The starting design was an antibody Fv that lay across a largely helical face of its target, a DUF6455 domain-containing protein from Rhodobacterales. All structures and binding effects described here were computed, and none was measured.

Target sequence: MPDTAVLKHHVDLLDRTATRLGVDLQDAAISGQFAFDDIADAVLRCTQCPQPEACESWLATAPSAPEQAPHYCRNHDLLTALQGAAE

Starting design: VH: QVQLQQSGPRLVRPSQTLSLTCAISGDSISTDFSVLSWIRQSPSRGLEWLGRTIYYFRWLNDYAVSVKSRITVNPDTSRNQFTLQLNSVTPEDTALYYCARDSFLDGGHHLVPGYWGQGTLVTVSS VL: QSALTQPASVSGSPGQSITISCTGTSSDIGGYGYASWYQQHPDKAPKVLLYEDSKRPSGVSSRFSGSKSGNTASLTISGLQAEDQADYHCSSVAINLEYVFGGGTKLTVL

A model of the two together, with the target as the first chain:
Amino acid sequence: MPDTAVLKHHVDLLDRTATRLGVDLQDAAISGQFAFDDIADAVLRCTQCPQPEACESWLATAPSAPEQAPHYCRNHDLLTALQGAAE
Amino acid sequence: QVQLQQSGPRLVRPSQTLSLTCAISGDSISTDFSVLSWIRQSPSRGLEWLGRTIYYFRWLNDYAVSVKSRITVNPDTSRNQFTLQLNSVTPEDTALYYCARDSFLDGGHHLVPGYWGQGTLVTVSS
Amino acid sequence: QSALTQPASVSGSPGQSITISCTGTSSDIGGYGYASWYQQHPDKAPKVLLYEDSKRPSGVSSRFSGSKSGNTASLTISGLQAEDQADYHCSSVAINLEYVFGGGTKLTVL
Repeated sequence: MPDTAVLKHHVDLLDRTATRLGVDLQDAAISGQFAFDDIADAVLRCTQCPQPEACESWLATAPSAPEQAPHYCRNHDLLTALQGAAE
Repeated sequence: QVQLQQSGPRLVRPSQTLSLTCAISGDSISTDFSVLSWIRQSPSRGLEWLGRTIYYFRWLNDYAVSVKSRITVNPDTSRNQFTLQLNSVTPEDTALYYCARDSFLDGGHHLVPGYWGQGTLVTVSS
Repeated sequence: QSALTQPASVSGSPGQSITISCTGTSSDIGGYGYASWYQQHPDKAPKVLLYEDSKRPSGVSSRFSGSKSGNTASLTISGLQAEDQADYHCSSVAINLEYVFGGGTKLTVL
């Protein structure tokens, strides 16, 4: 049974990860850098994350620019592409 | 308790469209994040995932590369159902078709197809 | 043409332990894909037996255990019982988010 708390946790991790990397997913979709329909796919990828606790630990550390998403992140390639476009 | 009930014809002629319906009870298909799939099973191919429809703000679809050109999965929120359409069928599409709903199981972080329909054997034959 | 490789059949006697293997690639089990296992009795839909490599849903006996190493996931059934006679399917999630399945293993309890 889907748990609303588990879903909200994944959405929160995705948003925090994107924000830490200087990416606003909603603004990227509005500007045409990221199709708005792909937000659901990004959430789905996050619900398949092998290491959500490692993601939490990484997000708890201080940002150090420049950064890339952790390589275990299934959204790594998406976020990398959006980082390049945002610059 | 979530239950999935399938319906649809059991015999389809080659080149026609296979259409199946899956009705869900015990939960709404348009909740915060819903993933609804079609999976088929044949002796030669085993279990084969065909595609899904995803609810998040609105409905989106992902389809397996092997059937992407012929498949459509449509939600019907008003009837709490979703359908499979597979165009241009051949005898290779003969299989036992299942619908499924993904869920997070106890203590889990990953979606899996946790709830399955009863299965519909569809034969594609002249 | 299963994406994951399982033995076609396995057998054991009541009380014994058996292990079913499921071998994939770096694009699924060997990469970031977790393994899941399904039990399917004749004329029934598959039922989740294990998920996230080794977790059991409520109601699944602790006689079923799972592990994963490299490209291979394993299901072990201890204390075999007659009702364990069924088909067993492994699955994973590929990099492109498709669910991929093994060809299935028929377990016979002799």

With residues numbered sequentially along each chain, heavy-chain Phe33, Tyr56, Leu60 and Phe104 rested on the target's helices. CDR-H3 and the light chain converged on target Gln48, and light-chain backbone groups hydrogen-bonded to target Arg74. This design served as the current lead until a better predicted binder replaced it.

Step 1 made light-chain p.Leu97Trp in CDR-L3, where leucine lay against target Leu44 and Arg45. The result was a large predicted loss. No reliable pose emerged, but the indole was probably too bulky for this site.

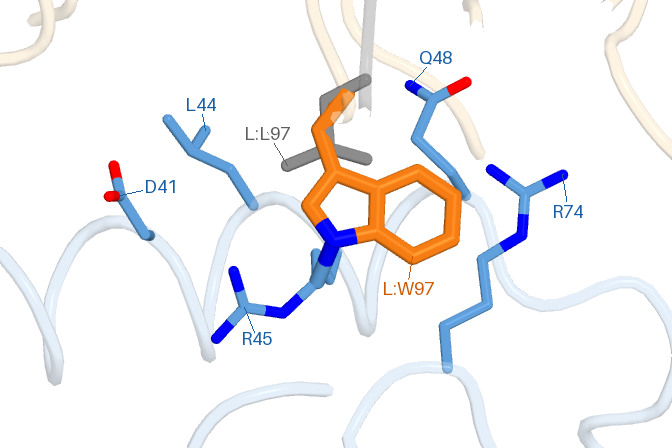
Light-chain p.Leu97Trp near target Leu44 and Arg45, with the old side chain gray, the new one orange and target residues blue. Each close-up shows one of several predicted models, with close polar atoms joined by dashes; the discussion ignores those that don't recur across predictions.

Step 2 combined heavy-chain p.Tyr56Val + light-chain p.Val93Thr. The CDR-H2 tyrosine had covered target Ile39, Ala40 and Val43, and the CDR-L3 valine touched target Gln48. The pair was expected to reduce affinity sharply and gave no dependable pose. Lost nonpolar packing at either site could have been responsible.

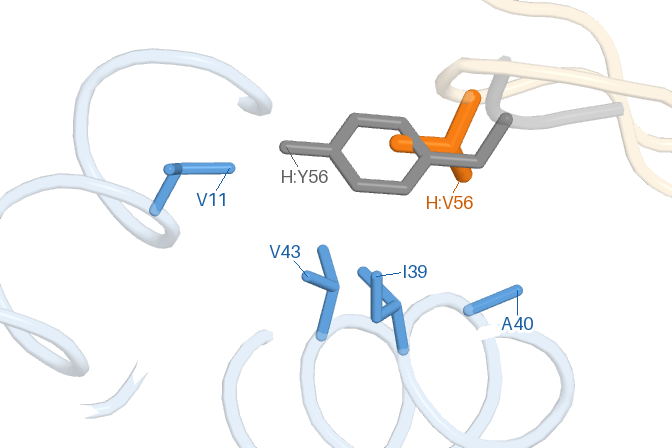
Heavy-chain p.Tyr56Val beside target Ile39, Ala40 and Val43.

Step 3 tried heavy-chain p.Arg52Tyr + p.Asp102His. The arginine only grazed target Leu44, and the aspartate had no stable target contact. This was a much poorer predicted binder, with an uncertain pose. Such sparse contacts did not explain the result.

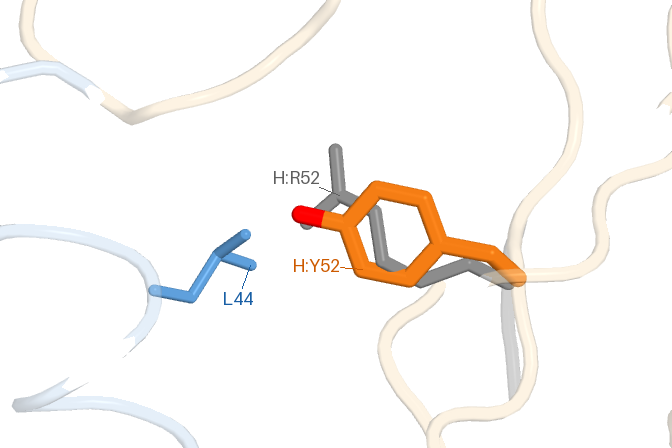
Heavy-chain p.Arg52Tyr beside target Leu44.

Step 4 paired heavy-chain p.Phe104Ile + light-chain p.Tyr34Trp. The CDR-H3 phenylalanine spanned target Val6, His10 and Thr47, while the CDR-L1 tyrosine touched and hydrogen-bonded to target Gln48. A large predicted loss followed, without a trustworthy pose. Removing one ring or enlarging the other may have spoiled the fit.

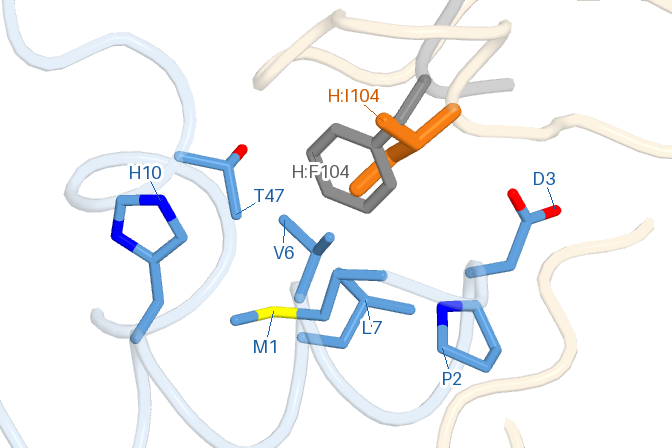
Heavy-chain p.Phe104Ile among target Val6, His10 and Thr47.

Step 5, heavy-chain p.Leu60Gly, removed a CDR-H2 side chain resting on target Asp37 and Ala40. It was expected to reduce affinity. The variant could not be placed confidently, though glycine plausibly gave up packing and loosened the loop.

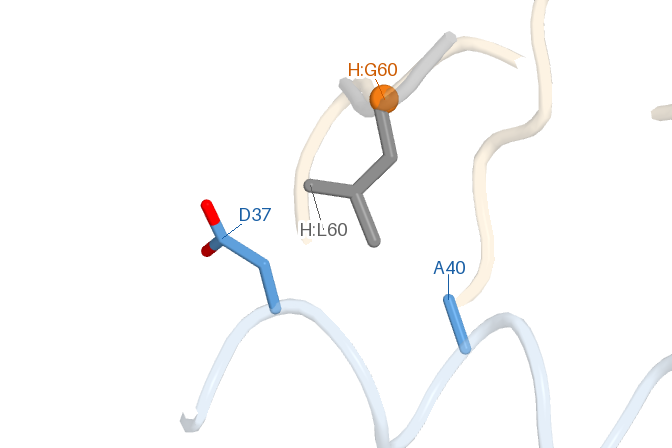
Heavy-chain p.Leu60Gly, superimposed, near target Asp37 and Ala40.

Step 6 introduced light-chain p.Gly31Asp at a CDR-L1 position with no lasting target contact. This better predicted binder became the current lead. The aspartate merely brushed target Pro50, but light-chain Tyr32 shifted its packing from target Pro50 and Tyr72 to Arg74, which also gained a hydrogen bond from the light-chain Val93 backbone. The benefit was probably indirect, through loop shape.

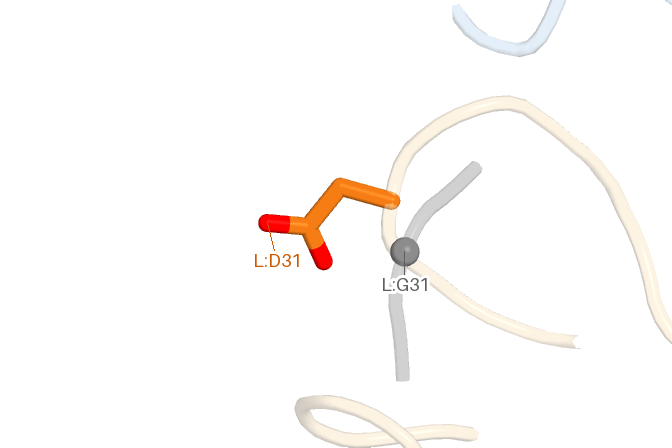
A close-up of light-chain p.Gly31Asp.

Step 7 made heavy-chain p.Asp106Gly + light-chain p.Val93Arg. The aspartate had no persistent target partner, whereas the valine met target Gln48 and, through its backbone, Arg74. Predicted affinity fell steeply, and no convincing pose remained. A long cation near target Arg45 and Arg74, or a floppier CDR-H3, might explain it.

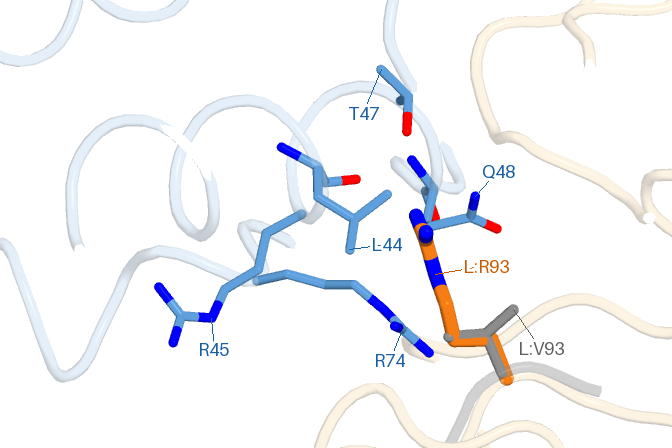
Light-chain p.Val93Arg, superimposed, near target Arg45, Gln48 and Arg74.

Step 8 tested heavy-chain p.Phe33Leu + p.Phe104Ile. The first ring, in CDR-H1, contacted target Leu7, Ala40, Val43 and Leu44, and the second contacted target Asp3, Val6, His10 and Thr47. The variant was a poorer predicted binder. The leucine now met target Leu7, Lys8 and Val11, the isoleucine lay on target Val6 and Leu7, and heavy-chain Arg58 lost its salt bridge to target Asp37. Together, the smaller side chains seemed unable to bridge the helices.

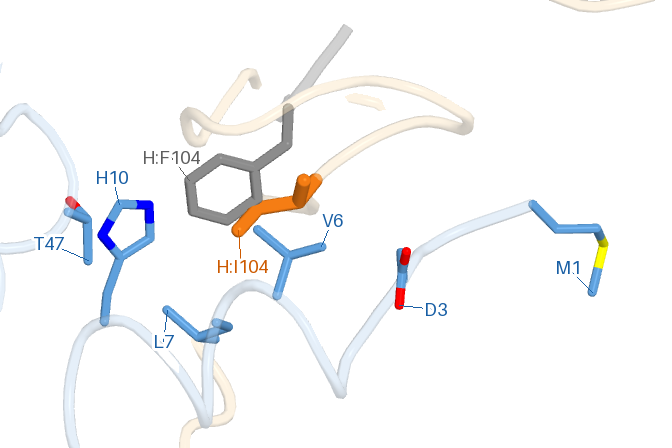
Heavy-chain p.Phe104Ile near target Asp3, Val6 and Leu7.

Step 9 joined heavy-chain p.Gly107Leu + light-chain p.Leu97Phe. The glycine skimmed target Met1, and the leucine sat against target Asp41, Leu44 and Arg45. The predicted loss was large and the pose unresolved. This echoed the likely crowding in step 1, although the heavy-chain mutation may have contributed.

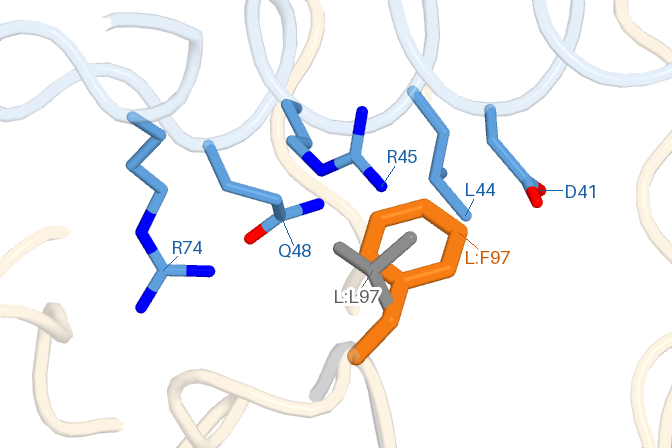
Light-chain p.Leu97Phe, superimposed, near target Asp41, Leu44 and Arg45.

Step 10 changed the same leucine alone, with light-chain p.Leu97Val. Predicted affinity was essentially unchanged, so the current lead stayed. Valine still reached target Leu44 and Arg45, though not Asp41, suggesting that a smaller side chain sufficed.

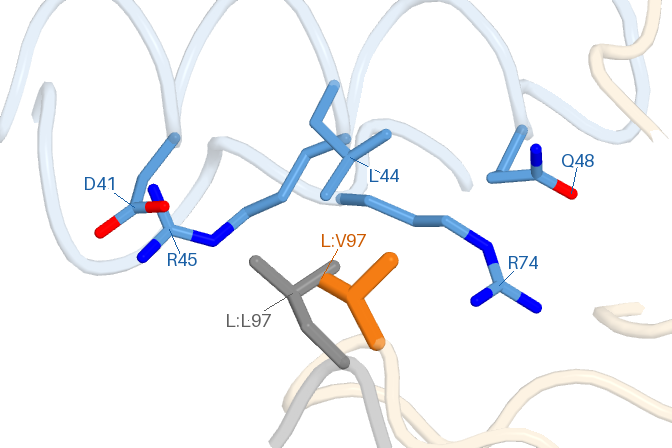
Light-chain p.Leu97Val beside target Asp41, Leu44 and Arg45.

Step 11 made heavy-chain p.Tyr56Asn + p.Ser103Ala. The tyrosine covered target Ala40 and Val43, and the serine hydrogen-bonded to target Asp3. A far poorer predicted binder resulted, with no reliable pose. As in step 2, that nonpolar patch may have needed the ring, but neither step isolated it.

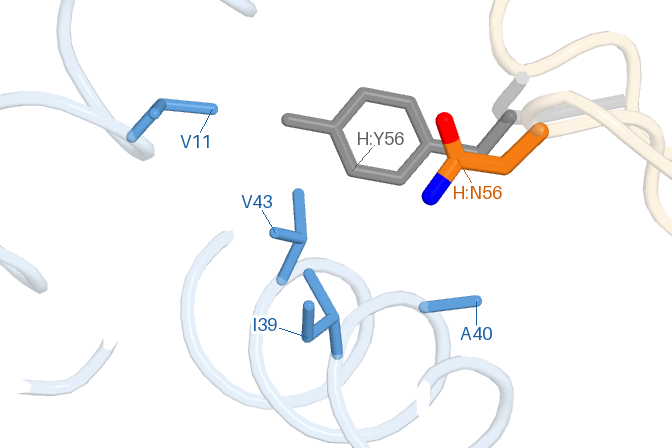
Heavy-chain p.Tyr56Asn beside target Ala40 and Val43.

Step 12 brought heavy-chain p.Ile54Leu + p.Leu60Val into CDR-H2, where the isoleucine grazed target Leu44 and the leucine met target Asp37 and Ala40. The pair was expected to enhance affinity and was carried forward. Heavy-chain Leu54 lightly touched target Ala40 and Leu44, heavy-chain Val60 stayed on target Asp37, and light-chain Tyr34 gained packing against target Gln48. A subtle reseating was possible, but the contacts offered no clear cause.

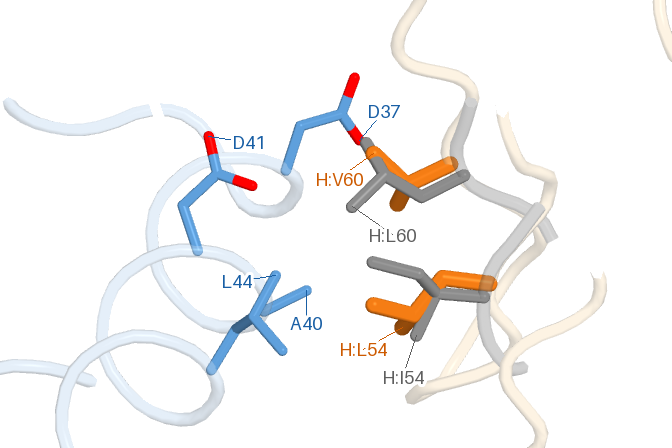
Heavy-chain p.Ile54Leu + p.Leu60Val near target Asp37, Ala40 and Leu44.

Step 13 altered CDR-H3 with heavy-chain p.Gly108Ser + p.His110Arg. The glycine brushed target Val6, and the histidine hydrogen-bonded to target Gln48. This produced a large predicted loss. Serine remained peripheral, arginine bonded to the target Cys49 backbone instead, and heavy-chain Ser103 and Phe104 lost their hydrogen bonds to target Asp3. The disturbance apparently spread along the loop.

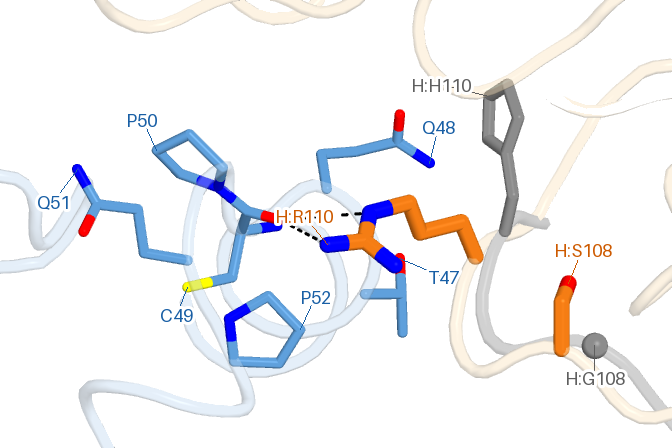
Heavy-chain p.Gly108Ser + p.His110Arg with target Gln48 and Cys49.

Step 14 tried heavy-chain p.His110Ser + p.Leu111His. Both old residues hydrogen-bonded to target Gln48, the leucine through its backbone, and the leucine also held target Thr47. The mutations were expected to reduce affinity. The new histidine bonded to both target residues, but serine scarcely reached them, and CDR-H3 lost bonds to target Asp3 and packing on His10. New local hydrogen bonds seemingly did not repay those losses.

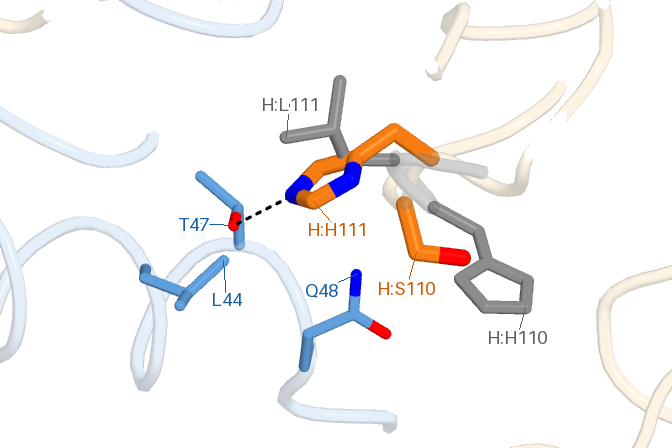
Heavy-chain p.His110Ser + p.Leu111His beside target Thr47 and Gln48.

Step 15 combined heavy-chain p.His110Gln + light-chain p.Leu97Asn, replacing the histidine bonded to target Gln48 and the leucine on target Asp41, Leu44 and Arg45. A predicted gain made this the current lead. Glutamine preserved the bond to target Gln48, while asparagine stayed against target Leu44 and bonded to the Asp41 backbone. CDR-L1 also gained hydrogen bonds to target Gln51, His71 and Arg74. The amides probably supplied polar contacts without crowding, though neither could be credited alone.

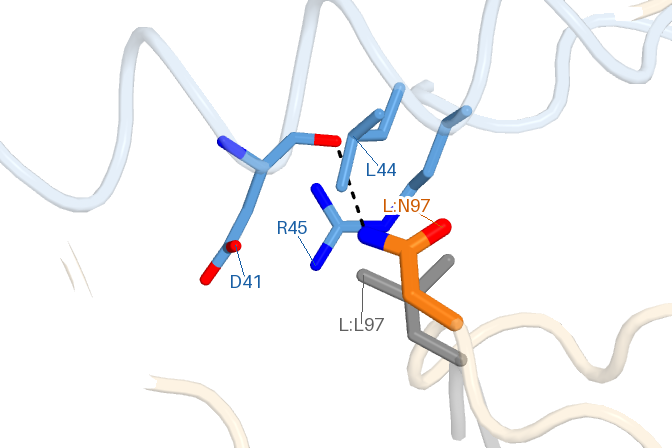
Light-chain p.Leu97Asn beside target Asp41, Leu44 and Arg45.

Step 16 made light-chain p.Tyr32Ile + p.Tyr34Ile. The first tyrosine engaged target His71, Tyr72 and Arg74, and the second target Gln48, Cys49 and Pro50. Predicted binding held about level, and the mutations were not kept. The isoleucines retained packing on target Tyr72 and Gln48 and the backbone bond to Arg74. Fresh contacts elsewhere, including light-chain Val93 against target Arg74, may have offset those lost.

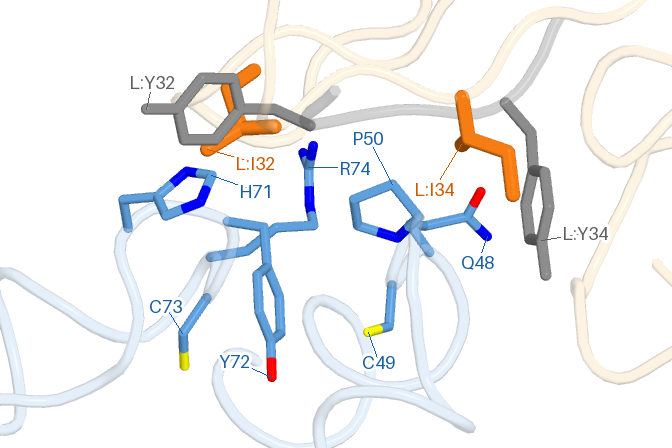
Light-chain p.Tyr32Ile + p.Tyr34Ile near target Gln48, Tyr72 and Arg74.

Step 17 tested heavy-chain p.Asp32Pro + p.Ser103Asp. The CDR-H1 aspartate had no regular target contact, and the serine now only skimmed target Asp3. The variant was a much poorer predicted binder. It adopted a different pose, with proline on target Lys8 and Val11 and the new aspartate disengaged. Repulsion from target Asp3 or a proline-constrained loop could have driven the shift.

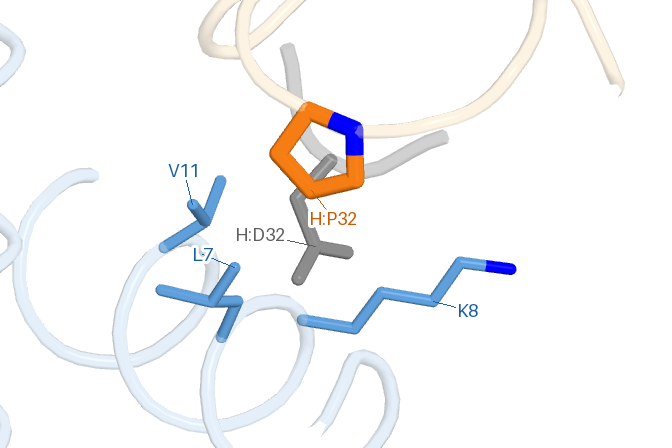
Heavy-chain p.Asp32Pro, superimposed, near target Leu7, Lys8 and Val11.

The best design overall came from step 15 and was a far better predicted binder than the start, with a confidently modelled interface. It carried heavy-chain p.Ile54Leu + p.Leu60Val + p.His110Gln and light-chain p.Gly31Asp + p.Leu97Asn.

Final design: VH: QVQLQQSGPRLVRPSQTLSLTCAISGDSISTDFSVLSWIRQSPSRGLEWLGRTLYYFRWVNDYAVSVKSRITVNPDTSRNQFTLQLNSVTPEDTALYYCARDSFLDGGHQLVPGYWGQGTLVTVSS VL: QSALTQPASVSGSPGQSITISCTGTSSDIGDYGYASWYQQHPDKAPKVLLYEDSKRPSGVSSRFSGSKSGNTASLTISGLQAEDQADYHCSSVAINNEYVFGGGTKLTVL

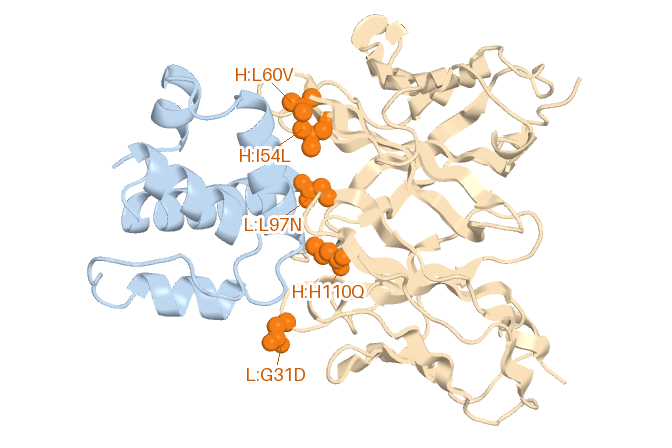
The final complex, with the target pale blue, the binder pale orange and side chains that differ from the start as orange spheres.

Against this target, the predictions favored aromatic rings on the helices: heavy-chain Phe33 on target Leu7 and Leu44, heavy-chain Tyr56 on target Ala40, and heavy-chain Phe104 between target His10 and Thr47, although that evidence came from paired mutations. They also favored an aliphatic residue at heavy-chain 60, glutamine at heavy-chain 110 to bond with target Gln48, and leucine at heavy-chain 111, whose backbone held target Thr47 and Gln48. In the light chain, they favored aspartate at 31, a compact residue such as asparagine at 97, and backbone bonds from 32, 93 and 94 to target Arg74, while tolerating isoleucines in place of the rings at 32 and 34.

The clearest things to avoid were a bulky aromatic at light-chain 97 and glycine at heavy-chain 60. Less directly, the paired predictions argued against arginine at light-chain 93 or heavy-chain 110, and against an acidic residue at heavy-chain 103, beside target Asp3.